A glutamate on an exposed strand sits at the heart of this site on a replication initiation protein from Persicobacter, offering a binder both backbone and side chain for hydrogen bonding. The structures and binding outcomes here are all computed, with no experimental measurement behind them.

Target sequence: MTEQIAIRENFKYLLSRRITKDNRLVNAQAPLTAMQYQLFSACLATLPYDCESFTDTSITINQILGKERLIASDYANVRDAAFGLVDSSIKIKQGKHWAGIALFSYIKGCEGSNVIQFKLNDALKGFVLGLKSQGNFTTHKYGYMTYLRKSMYAMRLYEMLKQYLNIGYREFFIDDLRELLILEGKYKLTNEFKRAVIEPAVKLINKTDLVVETEFIKKGRKITHVAFTIKDRYKQPLLPSSSE

Starting minibinder: MTEREVTRLFRAFRAAVNSGLDPDDVIRAFSSFDDDTKSRLKKLYKEFKRRMKKNPKNFTPKDLKRLL

Modelled complex:
Amino acid sequence: MTEQIAIRENFKYLLSRRITKDNRLVNAQAPLTAMQYQLFSACLATLPYDCESFTDTSITINQILGKERLIASDYANVRDAAFGLVDSSIKIKQGKHWAGIALFSYIKGCEGSNVIQFKLNDALKGFVLGLKSQGNFTTHKYGYMTYLRKSMYAMRLYEMLKQYLNIGYREFFIDDLRELLILEGKYKLTNEFKRAVIEPAVKLINKTDLVVETEFIKKGRKITHVAFTIKDRYKQPLLPSSSE
Amino acid sequence: MTEREVTRLFRAFRAAVNSGLDPDDVIRAFSSFDDDTKSRLKKLYKEFKRRMKKNPKNFTPKDLKRLL
């Protein structure tokens, strides 16, 4: 009782908590707004390390946003995002297999209250629970989502690059990356995609725990792939590695 | 391959060995390679892994280039 009250009053509570996702979810199509994705991520950040089931869970708008003081638009934006999330699903494709997964059983709140109650959809269990023994997951601090909140592209790309941090490198066929970012048919010129999507996203990501360098790869005279070199900003090597 | 590309591959292979990754996981990071190149690099990764475990300080990007 007293511990629950203290947790709710701590607007920074979620910032240091970690989100762990199956890599299939990291690379899924998520037709969500930035606020919707942030709200979903905040809900995932509430899950205990050894969680086995989803329960009715409470968080505050302050914790979702990492803000001590709220303004009226904060309440409206989170409520609207909650309605949108209940109507949304994530689409996963792996080879010939496909799935659409609803994210929540419910999200609810009350006018005049900063408390949001939710229950995640059981279909998500295999993508967010019990992942440690499987080795095909990505983990990161929730707080970095608040750094990236201006850009859904930055949030998605951050997770997809975090997945490959242990290798330090990931290439995408540009059309595949457009599809993953729900941009199929948009920014068709590579320079438009670079300037409007990739460069702004990488700029934001470079404020997180990642250090990212971008390179575009040509096949013949046409740019076909984008490559990322990925390092951990806070992990320092004990041996010189740059001489190689 | 260019010297830059060889160095990039070396660093990825070394990081992958240190993380205990299978060849398929490592090669997936290089989506621009064709299937023949990917197959050859999977075999090379196995040899790289063997050499890195045996003598990690004496194996360099130049040594990797010679195996390519």
């Amino acid at each position: 009782m007293t511990e629950q009250i203290a947790i709710r009053e701590n607007f920074k509570y979620l910032l240091s908590r970690r989100i762990t996702k199956d890599n299939r979810l990291v690379n899924a199509q998520a037709p969500l707004t930035a606020m919707q994705y942030q709200l979903f991520s905040a809900c995932l950040a509430t899950l205990p390390y050894d969680c086995e089931s989803f329960t009715d869970t409470s968080i505050t708008i302050n914790q979702i946003l990492g803000k001590e003081r709220l303004i009226a638009s904060d309440y409206a934006n989170v409520r609207d995002a909650a309605f949108g999330l209940v109507d949304s699903s994530i689409k996963i494709k792996q080879g010939k297999h496909w799935a659409g997964i609803a994210l929540f059983s419910y999200i609810k709140g009350c006018e005049g209250s900063n408390v949001i109650q939710f229950k995640l959809n059981d279909a998500l269990k295999g993508f967010v629970l019990g992942l440690k023994s499987q080795g095909n997951f990505t983990t990161h601090k929730y707080g970095y989502m608040t750094y990236l909140r201006k850009s859904m592209y930055a949030m998605r790309l951050y997770e997809m690059l975090k997945q490959y941090l242990n290798i330090g490198y990931r290439e995408f066929f540009i059309d595949d990356l457009r599809e993953l970012l729900i941009l199929e048919g948009k920014y068709k010129l590579t320079n438009e995609f670079k300037r409007a999507v990739i460069e702004p996203a990488v700029k934001l990501i470079n404020k997180t725990d990642l250090v990212v360098e971008t390179e575009f790869i040509k096949k013949g005279r046409k740019i076909t792939h984008v490559a990322f070199t990925i390092k951990d900003r806070y992990k320092q090597p004990l041996l010189p590695s740059s001489s190689e | 391959m260019t010297e830059r590309e060889v160095t990039r591959l070396f660093r990825a292979f070394r990081a992958a060995v240190n993380s205990g990754l299978d060849p398929d996981d490592v090669i997936r990071a290089f989506s621009s390679f064709d299937d023949d190149t990917k197959s050859r690099l999977k075999k090379l990764y196995k040899e790289f892994k063997r050499r890195m475990k045996k003598n990690p300080k004496n194996f360099t990007p130049k040594d990797l280039k010679r195996l390519l």

The binder has 68 residues, so any higher number belongs to the target. That glutamate is E171, held by binder residues A29 through S32, which run from the second helix into a loop. Nearby, binder A15, L21 and A29 rest against the target's helical I167, while R8 lies along Y169 and forms a salt bridge with E215.

When R14N and V26Y are introduced in the first step, the predicted complex is far weaker. R14, in the first helix, only grazes target S241 and E244, and V26, in the second, grazes I167. The variant has no reliable placement on the target, and such light contacts do not explain why. The starting design remains the running best.

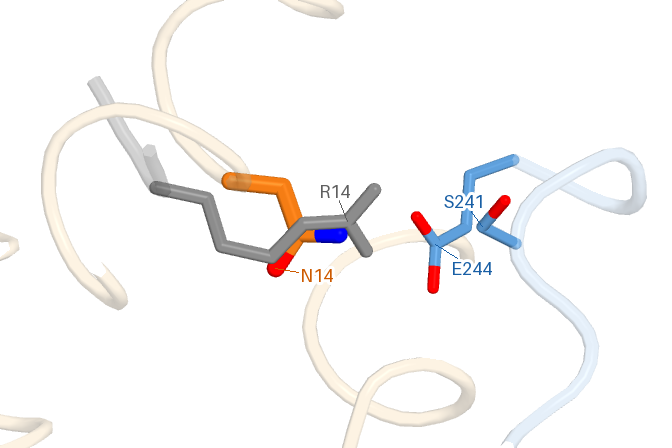
R14N, overlaid on the earlier pose, near target S241 and E244, with the old side chain gray, the new one orange and target residues blue. In every panel, a dashed line is a polar contact in that particular model; some don't hold up in repeat predictions, and the text doesn't count them.

With F30I and P61T, predicted binding deteriorates sharply. The loop's F30 lies against target Y169 and E171, whereas P61, in the fourth helix, has no lasting contact. The variant cannot be placed with confidence. Isoleucine may be a poor substitute for a broad aromatic face, though the replacements are not tested separately.

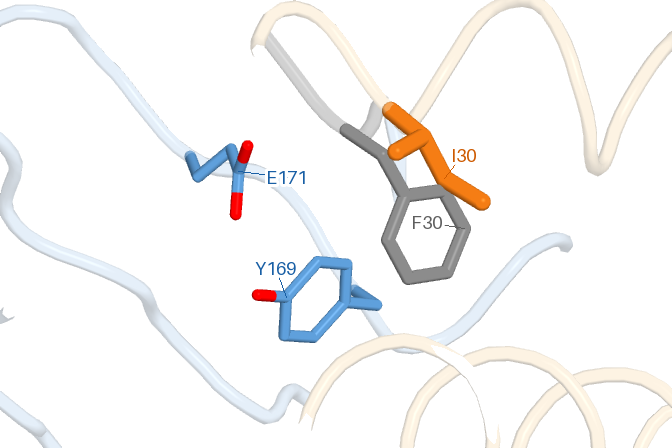
F30I beside target Y169 and E171.

Versus the running best, R14M with S31A is predicted to bind far worse. Methionine removes a charge at the interface's edge, and alanine removes the loop hydroxyl that hydrogen-bonds to the target's E171 backbone. With no dependable model of the complex, the cost cannot be assigned to either.

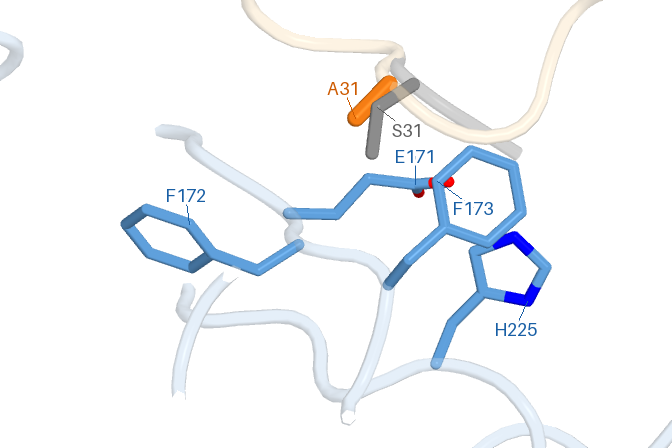
S31A among target E171, F172, F173 and H225.

Combining F10H, R11A, A29W and S32P yields a binder expected to grip far less firmly, and its position is unresolved. First-helix F10 and R11 contribute little contact. A29, however, nestles against target Y164 and I167, where tryptophan may not fit. S32 hydrogen-bonds to E171 through both backbone and side chain, and proline has neither an amide hydrogen nor a hydroxyl.

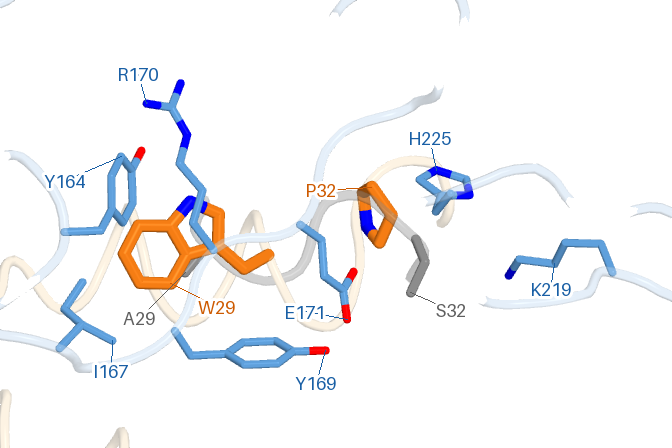
A29W and S32P, overlaid on the earlier pose, near target Y164, I167, E171 and H225.

The thing to know about A15P with V26A is that it greatly weakens the predicted interaction. Both original residues touch target I167, V26 only lightly, and no convincing arrangement survives. Proline interrupts helical hydrogen bonding, so it plausibly distorts the first helix, while the smaller residue at 26 could loosen the binder's own packing.

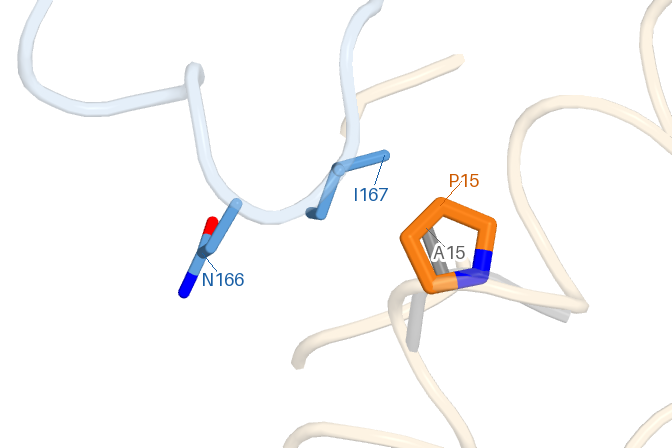
A15P, overlaid on the earlier pose, beside target N166 and I167.

When S19G, L21G, S31D and S32F enter together, the computed complex is much weaker and has no settled geometry. The glycines strip away side chains that brush target N166 and cover I167. Aspartate brings negative charge toward E171, and phenylalanine cannot reproduce the side-chain hydrogen bond of S32. Any of these could contribute.

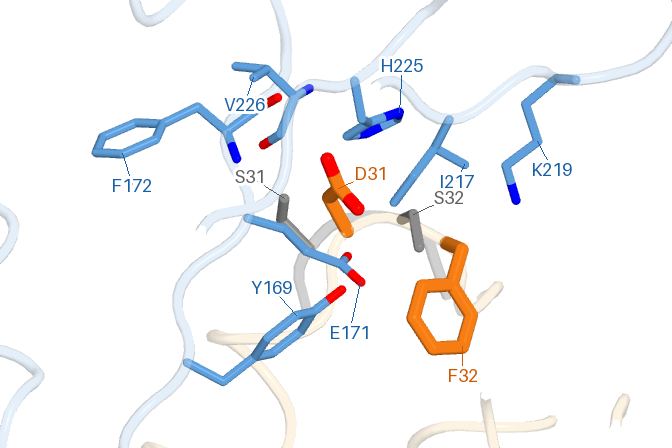
S32F and S31D, overlaid on the earlier pose, near target E171, I217, K219 and H225.

For F10P, R14N, S19K and L21Y, predicted binding falls steeply, again without a trustworthy model. Proline may disrupt the first helix, and R14 loses its charge. Lysine and tyrosine could also crowd target N166 and I167, which S19 and L21 respectively touch. None of the replacements so far is carried forward.

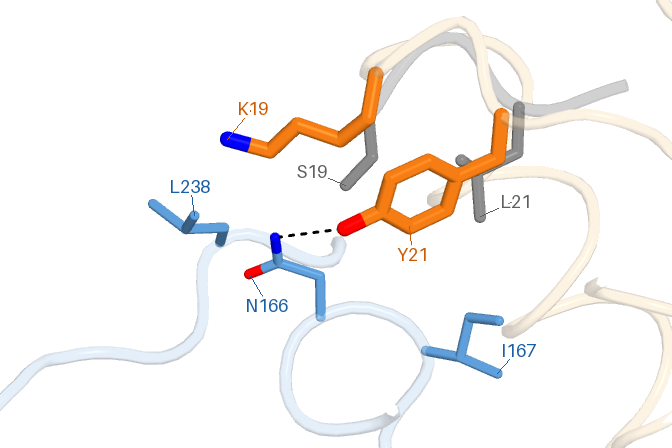
L21Y and S19K near target N166, I167 and L238.

Versus the running best, A15Q, L21V, D22S and S31A together are predicted to bind better. Where A15 simply touches target I167, Q15 also meets N166 and hydrogen-bonds to the L165 backbone. V21 contacts N166 as well as I167, and the unchanged S19 now leans on N166 and bonds to its backbone. Position 22, in a loop, makes no sustained contact either way. A31 gives up the hydroxyl's bond but keeps its backbone bond to E171 and rests against it.

The gain plausibly comes from engaging backbone groups on the target's helix, though no replacement earns individual credit. S31A is evidently tolerated here, which casts suspicion on its earlier partner, R14M. All four replacements join the running best.

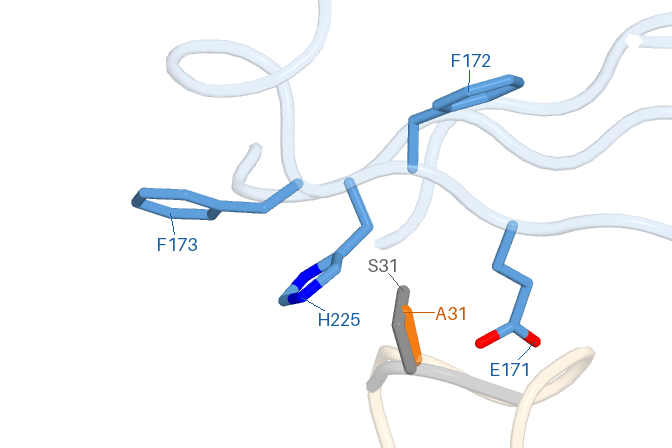
S31A with target E171, F172, F173 and H225.

Adding R8K, Q15V, A29F and A31V yields a binder predicted to hold far less firmly, with no credible docking position. R8 at this point hydrogen-bonds to target Y169 besides pairing with E215, a combination lysine may not manage. Valine cannot make Q15's side-chain bond to L165, and both alanines gain bulk where the backbones approach closely.

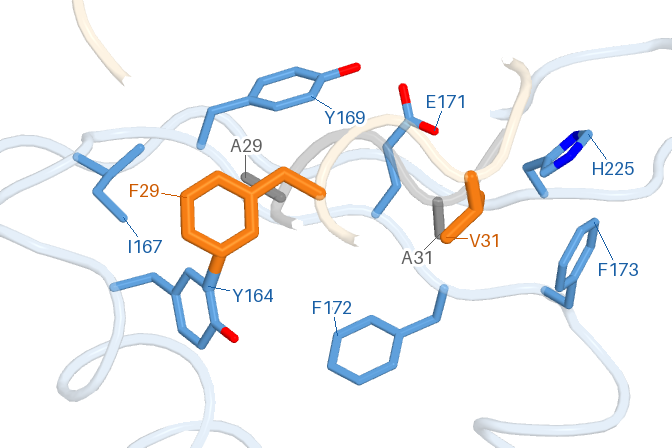
A29F and A31V near target Y164, I167, Y169 and E171.

V21M with S32T greatly weakens the predicted interaction, leaving the binder's placement uncertain. Methionine lengthens a side chain already seated against target N166 and I167. Threonine keeps a hydroxyl, but its extra methyl may not fit where S32 bonds to E171 and K219 and sits against I217 and H225.

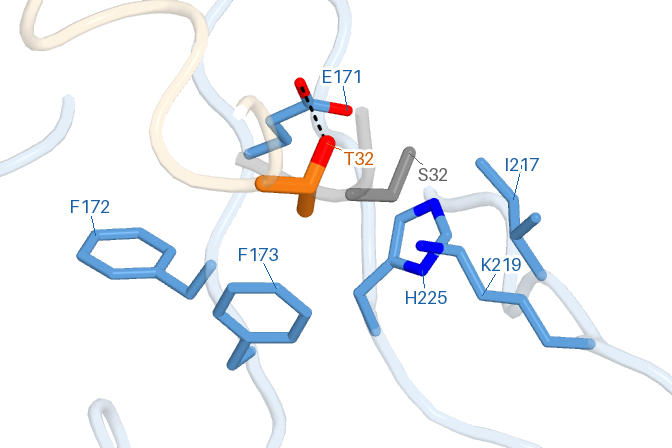
S32T among target E171, I217, K219 and H225.

When A16L and A29R are introduced, the modelled complex is far weaker and poorly defined. A16, in the first helix, only skims target N166 and I167, while A29 fits against Y164 and I167 and pairs backbones with E171. A long, charged arginine seems ill suited to that largely nonpolar spot, although leucine may also interfere.

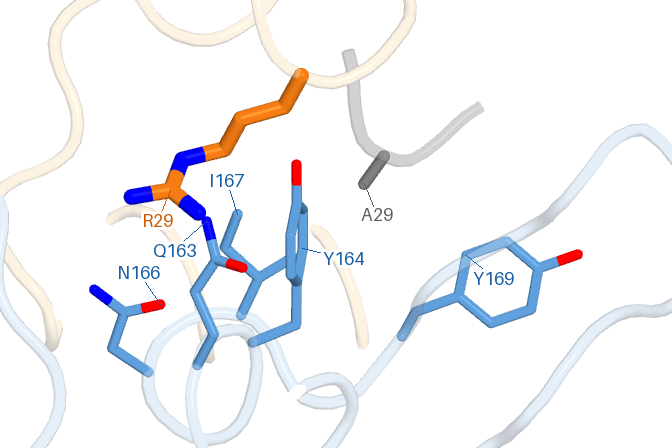
A29R, overlaid on the earlier pose, near target Y164, I167 and Y169.

With A12S, Q15R, A16L and A29I, predicted binding deteriorates severely, and no reliable arrangement emerges. A12 and A16 are small first-helix residues just touching target I167. Arginine changes the reach and charge of the side chain bonded to L165, and isoleucine enlarges position 29. Crowding around I167 is a possible common cause.

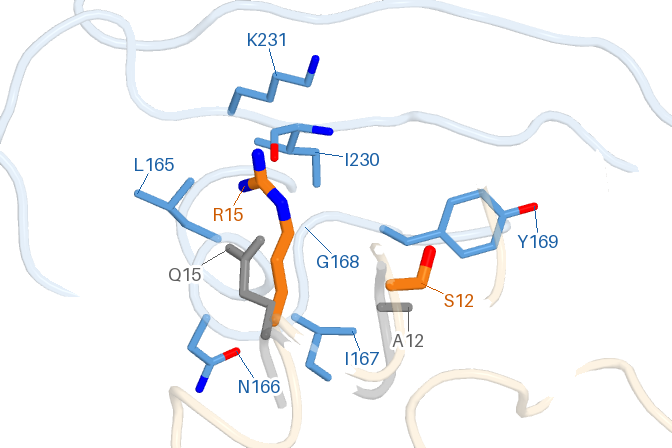
Q15R and A12S, overlaid on the earlier pose, near target L165, N166, I167 and Y169.

Versus the running best, A16R with A29V is expected to bind much worse, and its placement is likewise doubtful. Even valine may be too large against target Y164 and I167, and its branching is unfavorable in helices. Yet arginine also adds bulk near N166, so the two effects remain entangled. The design from step eight stays the running best.

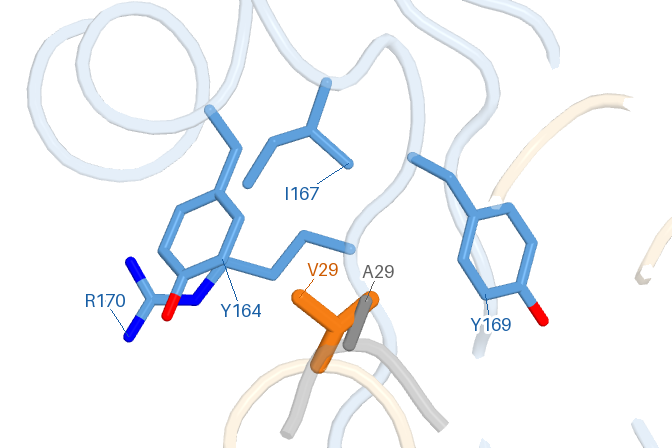
A29V beside target Y164, I167, Y169 and R170.

T37E with M52Y yields a binder predicted to grip more firmly. Neither original third-helix residue has a persistent contact, whereas E37 brushes target K219 and Y52 brushes L239. Binder A31 also gains a backbone hydrogen bond to H225. Glutamate near lysine may help electrostatically, but such faint side-chain contacts explain the gain only partly. Both replacements are kept.

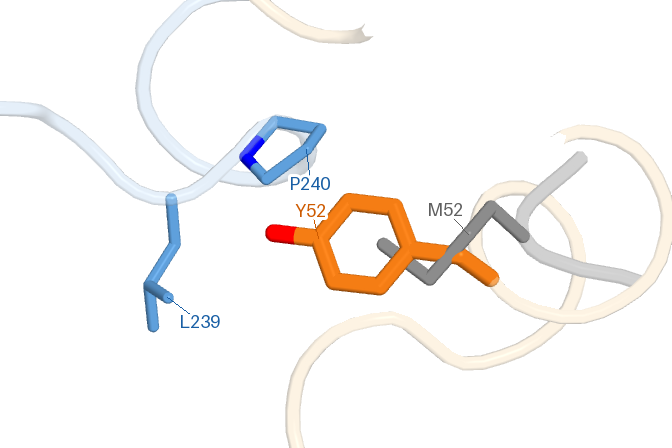
M52Y near target L239 and P240.

The thing to know about N18M, D25M, A29L and Y52I is that together they greatly weaken the predicted interaction. L29 still touches target Y164 and I167 and adds Y169, but loses the backbone pairing with E171. M18 and I52 give up light contacts with L238 and L239, and M25 brushes I167 but no longer Y164. Q15's bond to L165 disappears, as does the packing of S19 and V21 against N166.

New contacts, from binder R8 to E215, A12 to Y169 and a D34 salt bridge to K219, do not compensate. Leucine may wedge the binder out of position, though it is not tested alone. These replacements are dropped.

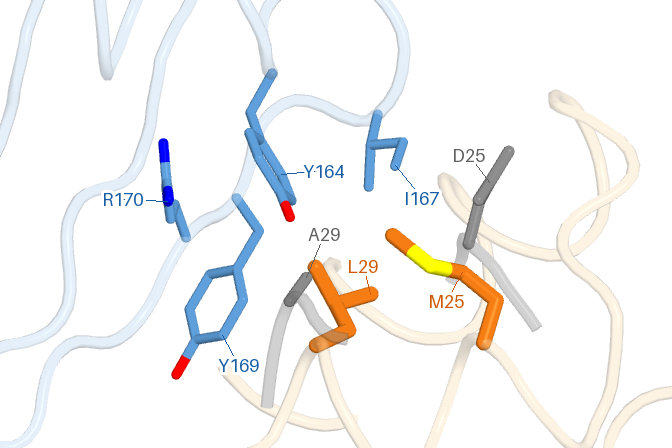
A29L and D25M near target Y164, I167, Y169 and R170.

The best design overall comes from step fourteen and carries A15Q, L21V, D22S, S31A, T37E and M52Y. It is predicted to bind far better than the start, with a confidently modelled interface.

Final sequence: MTEREVTRLFRAFRQAVNSGVSPDDVIRAFASFDDDEKSRLKKLYKEFKRRYKKNPKNFTPKDLKRLL

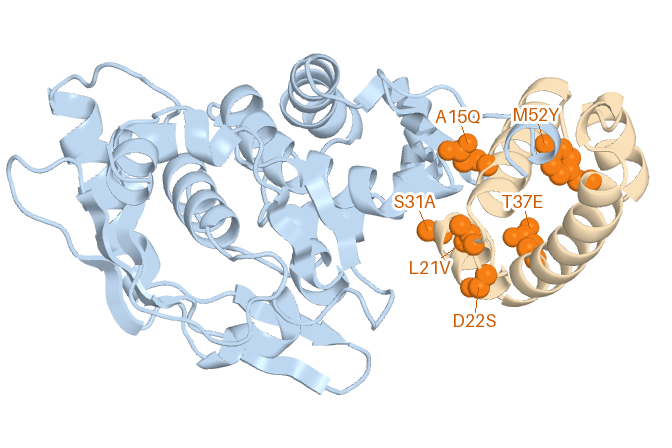
The final complex, with the target pale blue, the binder pale orange and side chains that differ from the start as orange spheres.

The predictions favor a binder that holds target E171 closely: alanine at 29 for backbone pairing, phenylalanine at 30 against Y169, and small residues at 31 and 32, with S32 supplying a hydroxyl. Around target L165 to I167, they favor the hydrogen bonds of Q15 and S19 alongside a compact hydrophobic V21. Binder R4 and R8 complement E215, and E37 and Y52 together appear helpful at the margins.

The predictions argue against bulk at 29, departures from serine at 32, proline in the first helix and larger residues at 16 or 21, and they suggest keeping R14. Because every replacement comes with others, these are patterns across variants, and the most consistent is to leave room for the binder's backbone to reach E171.